Design review of a minibinder for the Prevotella amnii FabA-like domain protein

A phenylalanine stands out as the only strand residue in a binding site otherwise made of helices and loops. It belongs to the target, the FabA-like domain protein of Prevotella amnii.

Target sequence: MQLKNNLYTIVEKSITEPPCSFTIALNKAHIIYQAHFPGEPITPGVCIVQIGKELLEEYLEDYFSIKLALEIVKVKNVKFISIISPIDASRVEYKIKKLDVLEDFLRVKAQIEVSASGELKCKMSLELRKQC

Starting minibinder, 89 residues: MIKIIDQKLPDDIEIEELAIEKDKKKNKEYFVAFVKDKTKDSLLDKDDLFFATPVSKKPDKPNTYDVNIFRLNKDGEVVLVGKLKVKIE

All structures and binding outcomes here are computational estimates, and none has been measured. Every change is to the binder, and each mutant is compared with its parent, the best design up to that point.

The first mutant carries p.Lys28Arg in strand 3, where the lysine forms a salt bridge with target Glu40. This sequence is predicted to bind with unchanged tightness, so the parent stays. Arginine keeps the bridge, suggesting that either positive side chain serves.

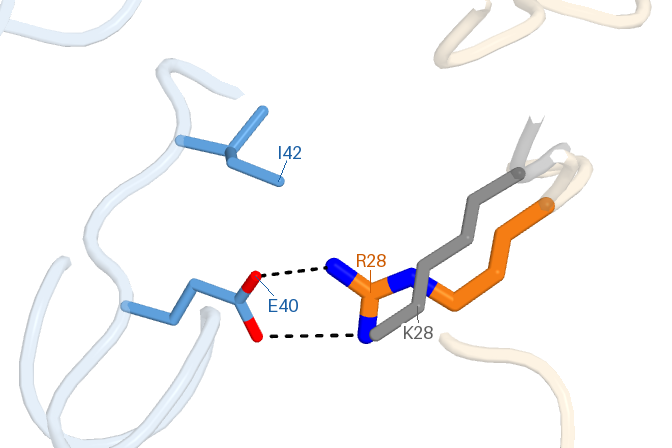
The p.Lys28Arg change near target Glu40 and Ile42, with the old side chain gray, the new one orange and target residues blue. Here and below, any dashes link polar atoms that lie close in one sampled model; only those that persist from model to model count as bonds in the text.

Also in strand 3, p.Tyr30Leu replaces a ring lying against target Phe37, Ile42 and Ile83. Predicted binding is on par with the parent, which is retained. Leucine reaches only Ile83, but binder Asp23 gains contact with target Ser82 and a hydrogen bond to the Ile83 backbone, which may compensate.

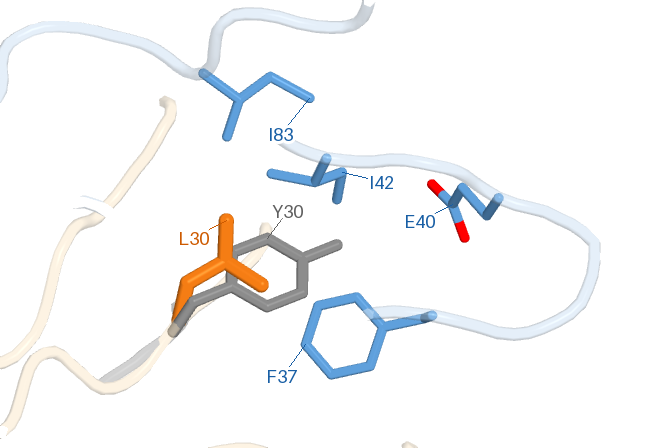
The p.Tyr30Leu change with target Phe37, Glu40, Ile42 and Ile83.

The next mutant combines p.Glu17Asp, p.Leu43Gln, p.Leu49Asn and p.Ala52Gly. In the parent, Leu43 meets target Val73, and Leu49, in strand 4, meets target Leu3, Val46 and Gln50. Glu17 and Ala52 only graze target Val75 and His36, respectively. The set is computed to destabilize binding and is dropped. The mutant cannot be placed reliably on the target. Making the hydrophobic leucines polar is a plausible cause, though no change is isolated.

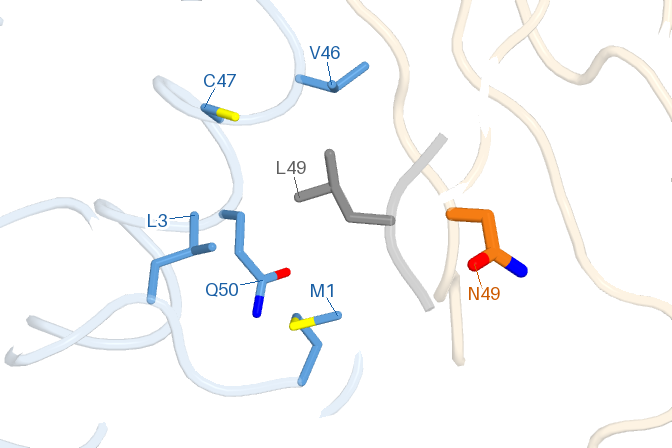
The p.Leu49Asn change, laid onto the parent's pose, with target Met1, Leu3, Val46, Cys47 and Gln50.

In strand 6, p.Val78Ile lengthens a side chain that just reaches Ile31 and Ala35 on a target helix. With it, the binder is expected to bind more avidly, and this mutant becomes the parent. Isoleucine settles against both residues. Its extra carbon probably fills a small hydrophobic gap, outweighing the contacts that binder Phe51 and Leu72 lose with target Pro44 and His30.

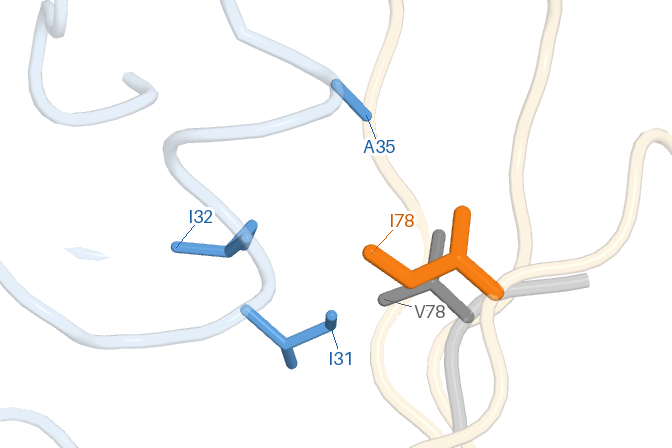
The p.Val78Ile change with target Ile31, Ile32 and Ala35.

In strand 4, p.Phe50Trp enlarges a ring that brushes target Val46. The change lowers predicted affinity and is dropped. Tryptophan makes the same marginal contact, so the interface does not explain the loss.

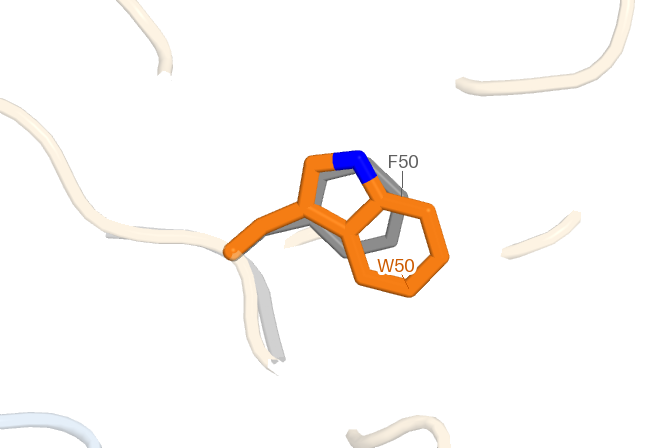
The p.Phe50Trp change, with no target residue close enough to draw.

Back in strand 3, p.Phe34Ser removes a ring seated among target Val46, Val49, Val75 and Phe80. This sequence is predicted to bind far more loosely and is rejected. No dependable bound structure emerges. The ring appears to anchor the binder on a hydrophobic patch that a small, polar serine cannot cover.

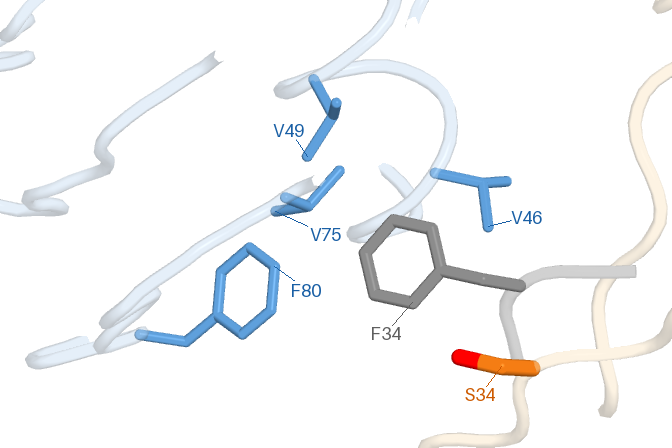
The p.Phe34Ser change with target Val46, Val49, Val75 and Phe80.

Another mutant joins p.Glu21Ser, p.Val32Ile, p.Asp45His and p.Lys46Met. Glu21, in strand 2, rests on target Phe80 and Ile83, and Val32, in strand 3, on target Gly45, Val46 and Phe80. In the binder's helix, Asp45 has no lasting contact, while Lys46 shares a backbone hydrogen bond with target Met1. Modelled binding is far looser than that of the parent, which stays. The pose is uncertain. Crowding at position 32 is one possibility, but the changes cannot be separated here.

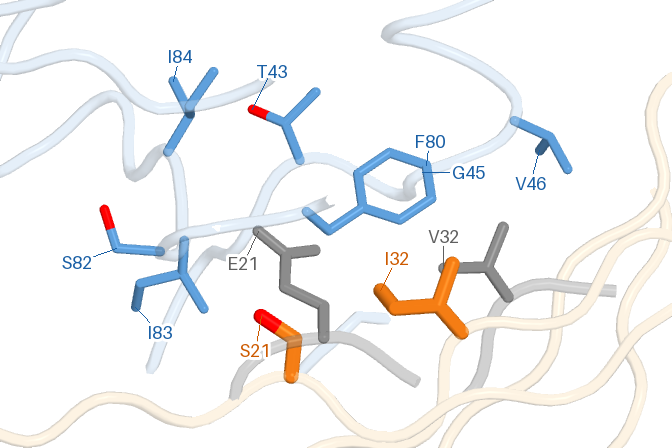
The p.Glu21Ser and p.Val32Ile changes with target residues including Gly45, Val46, Phe80 and Ile83.

In strand 4, p.Thr53Val swaps a hydroxyl for a methyl on a residue touching target Phe37. The computed effect on binding is neutral, and threonine is kept. The similarly shaped valine preserves the contact, so the hydroxyl seems dispensable.

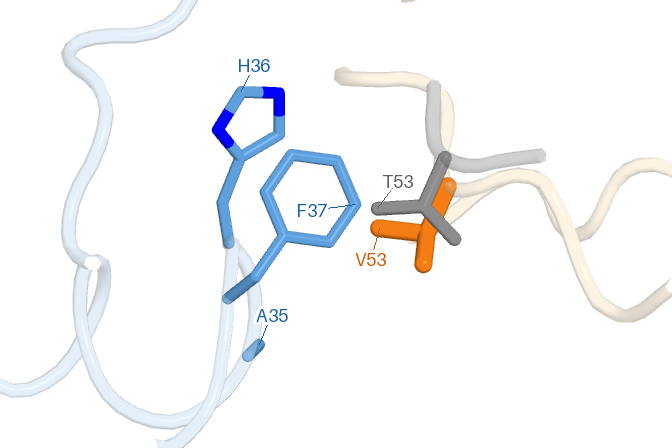
The p.Thr53Val change with target Ala35, His36 and Phe37.

Next come p.Glu17Pro, p.Val32Tyr, p.Ala33Ile and p.Pro54Leu together. Glu17 and Ala33 skim target Val75 and Val46, respectively, Val32 sits on target Gly45, Val46 and Phe80, and Pro54 leans on target Phe37. With these, the binder is expected to bind less avidly, so none is kept. Tyr32 loses Val46, Pro17 and Ile33 make no stable contact, and Leu54 retains Phe37. Among other shifts, binder Tyr30 gains a hydrogen bond to target Glu40, binder Lys26 loses its salt bridge there, and binder Phe34 leaves target Val75. Added bulk or a proline within strand 2 might distort the fit.

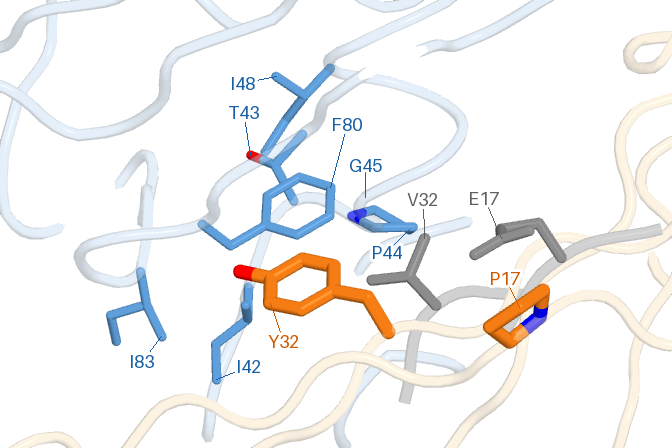
The p.Val32Tyr and p.Glu17Pro changes with target residues including Pro44, Gly45 and Phe80.

On its own, p.Glu21Ser shortens the side chain resting on target Phe80 and Ile83. It leaves predicted affinity about the same and is not adopted. Serine still touches Phe80, though not Ile83. The large loss in the earlier combination therefore probably involves its other changes.

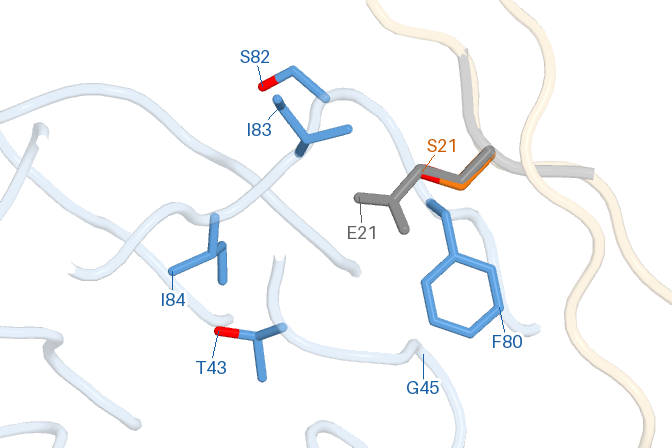
The p.Glu21Ser change with target residues including Thr43, Gly45, Phe80 and Ile83.

The following mutant carries p.Glu21Gln, p.Tyr30Phe, p.Leu49Ile and p.Leu80Lys. In this parent, Glu21 contacts target Phe80 and Ile83, Tyr30 target Phe37, Ile42 and Ile83, and Leu49 target Val46 and Cys47. Binder Leu80, in strand 6, has no consistent target partner. The sequence is predicted to bind more tightly, and all four changes carry forward.

Gln21 hydrogen-bonds to the backbone of target Thr43 and Gly45 and lies against Gly45 and Phe80. Phe30 keeps the tyrosine's partners, Ile49 shifts to target Met1 and Leu3, and Lys80 remains unengaged. Unlike a charged glutamate, glutamine can donate hydrogen bonds and is less costly to bury. That could explain the gain, but the credit belongs to the set.

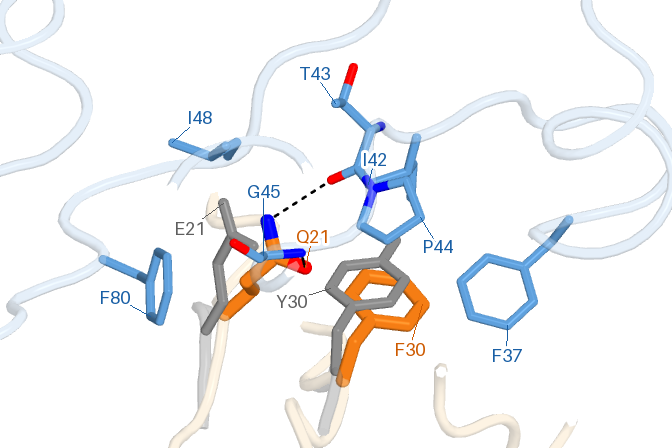
The p.Glu21Gln and p.Tyr30Phe changes with target residues including Phe37, Ile42, Thr43, Gly45 and Phe80.

In strand 4, p.Phe51Trp enlarges the ring nestled against target Ile32, Ala35 and His36. Predicted binding is far looser than the parent's, and phenylalanine stays. Tryptophan trades Ala35 for target Pro44, and binder Gln21 loses its hydrogen bond to target Gly45. The larger ring probably fits this recess poorly and displaces neighbouring contacts.

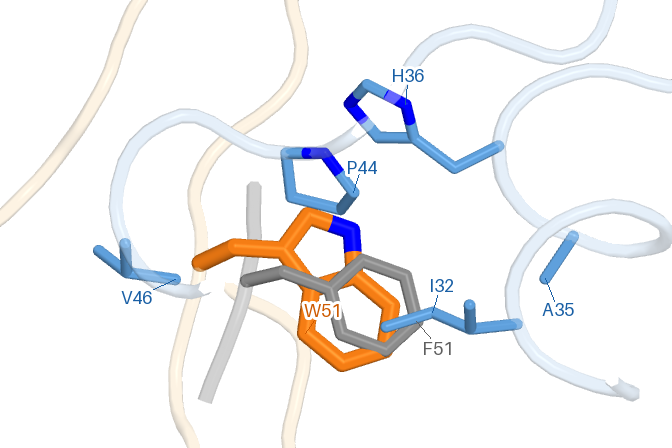
The p.Phe51Trp change with target Ile32, Ala35, His36, Pro44 and Val46.

In a binder loop, p.Lys26Thr replaces a lysine that forms a salt bridge with target Glu40. The change is computed to be neutral for binding and is set aside. Threonine makes no lasting contact, and small shifts elsewhere include loss of the bond between binder Gln21 and target Thr43. This bridge seems to add little, perhaps because water competes for it.

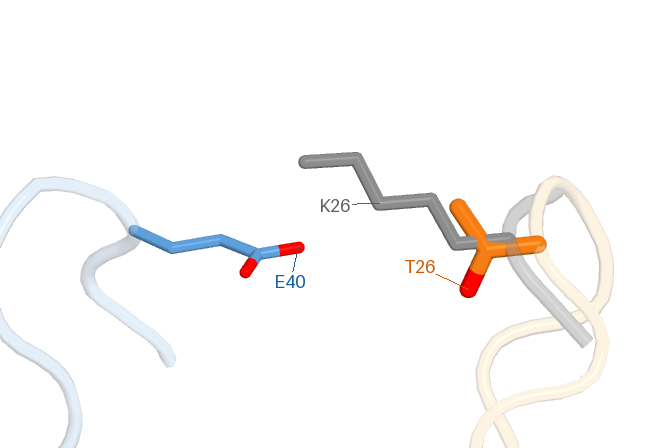
The p.Lys26Thr change with target Glu40.

The change p.Phe50Tyr adds a hydroxyl to the ring that brushes target Val46. With it, the binder is expected to bind much as before, so the parent stands. The contact remains marginal. Tyrosine may be tolerated where tryptophan is not because it is closer to phenylalanine in shape.

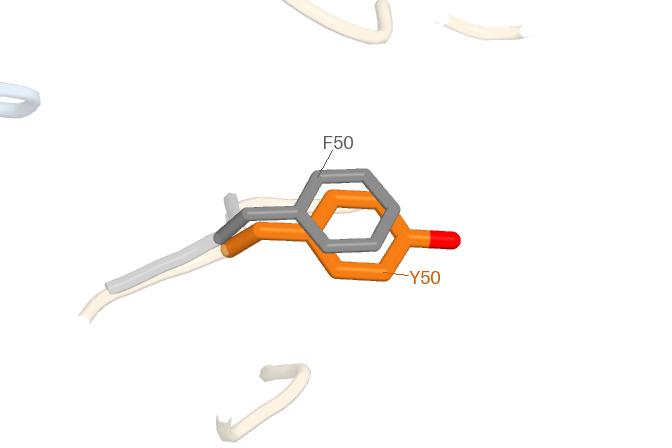
The p.Phe50Tyr change, with no target residue near enough to show.

Further along strand 4, p.Pro54Thr replaces the proline leaning on target Phe37. It raises predicted affinity and is carried forward. Threonine has no persistent target contact, so contacts do not account for the gain. It may simply suit the strand better than proline does.

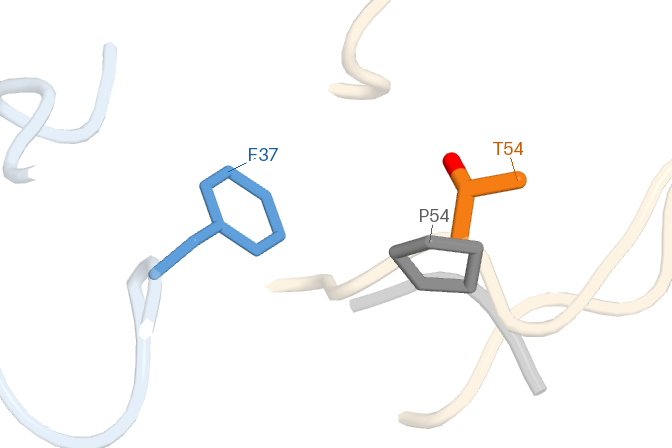
The p.Pro54Thr change with target Phe37.

In strand 2, p.Lys22Pro alters a residue in glancing contact with target Ile81, Ser82 and Ile83. This sequence is predicted to bind more tightly and becomes the parent. Proline fits against target Phe80, Ile81 and Ser82 and forms a main-chain hydrogen bond with Ile83. Proline has no amide hydrogen to donate, so its rigid ring probably helps by holding its carbonyl in place to accept that bond.

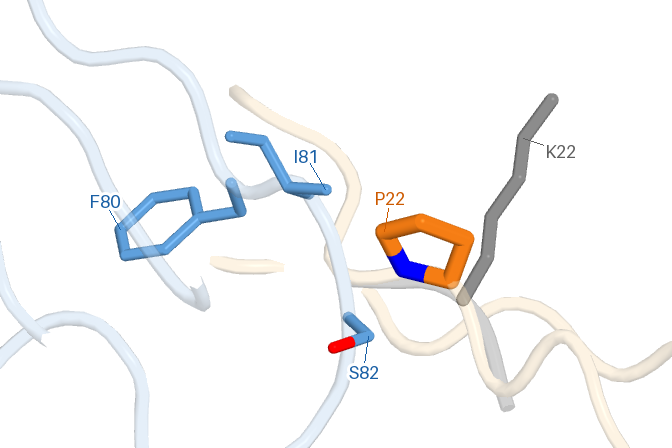
The p.Lys22Pro change with target Phe80, Ile81 and Ser82.

In the loop before strand 4, p.Asp48Ser removes a charge from a residue that scarcely meets target Met1. Modelled binding is on par with the parent, which is retained. Serine is just as peripheral, and a new backbone hydrogen bond between binder Asp45 and target Met1 apparently adds little.

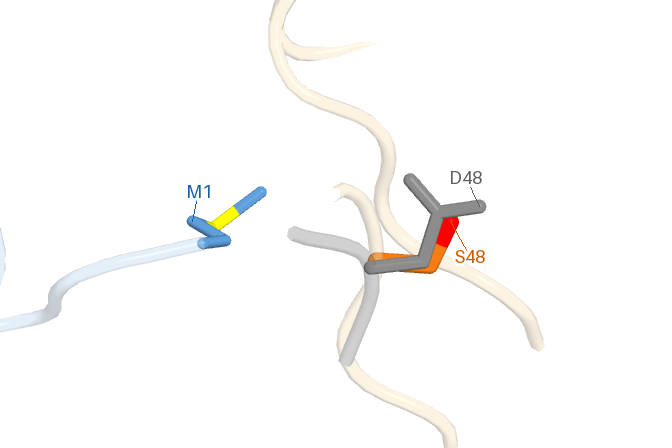
The p.Asp48Ser change with target Met1.

In the binder's helix, p.Leu44Met replaces a leucine with no stable target contact in this parent. The computed effect on binding is neutral, and leucine stays. Methionine reaches target Val46 and Gln50, but the cost of ordering its flexible side chain may cancel the benefit.

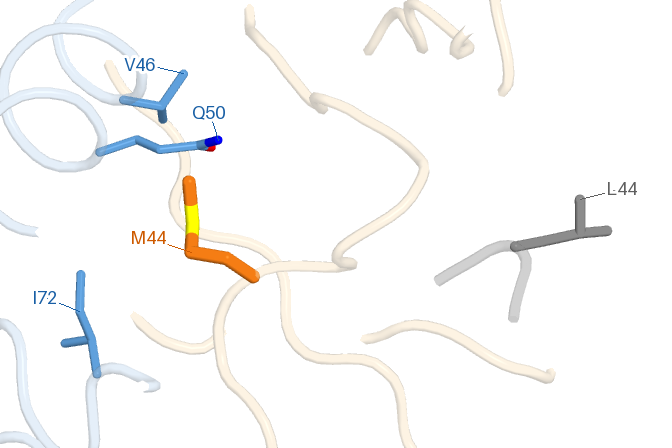
The p.Leu44Met change, with the parent laid onto the mutant's pose, beside target Val46, Gln50 and Ile72.

The best design carries p.Glu21Gln, p.Lys22Pro, p.Tyr30Phe, p.Leu49Ile, p.Pro54Thr, p.Val78Ile and p.Leu80Lys. It is predicted to bind far more tightly than the starting design, with a confidently modelled interface.

Final sequence: MIKIIDQKLPDDIEIEELAIQPDKKKNKEFFVAFVKDKTKDSLLDKDDIFFATTVSKKPDKPNTYDVNIFRLNKDGEIVKVGKLKVKIE

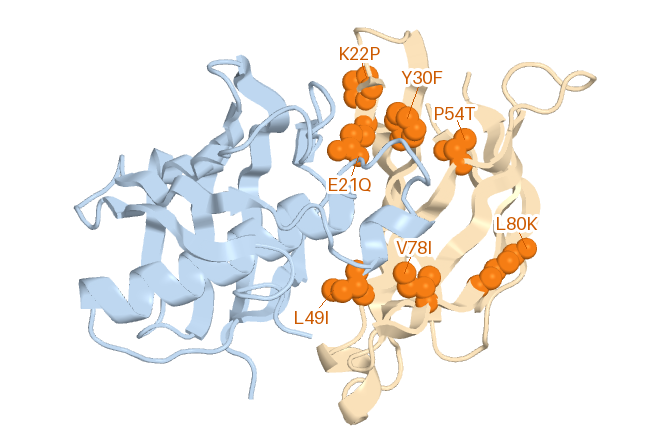
The whole final complex, with the target pale blue, the binder pale orange and side chains that differ from the start as orange spheres.

For this target, the predictions favor a sheet bearing closely fitted hydrophobic side chains. Binder Phe34 covers target Val46, Val49, Val75 and Phe80, with a compact Val32 alongside. Binder Phe51 fits target Ile32, Ala35 and His36, and isoleucine at 78 reaches target Ile31 and Ala35. They also favor hydrogen bonds to the target's backbone, from Pro22 to target Ile83 and possibly from Gln21 to target Thr43 and Gly45, although Gln21 is supported only as part of a set, as are Phe30 and Ile49. Threonine is preferred to proline at 54.

The predictions argue against serine at binder position 34 and tryptophan at 50 or 51, and, less surely, against extra bulk at 32 or polar residues at 43 and 49. Adjusting the salt bridges to target Glu40 or adding contacts from the binder's helix brings no computed gain in the mutants that test it alone.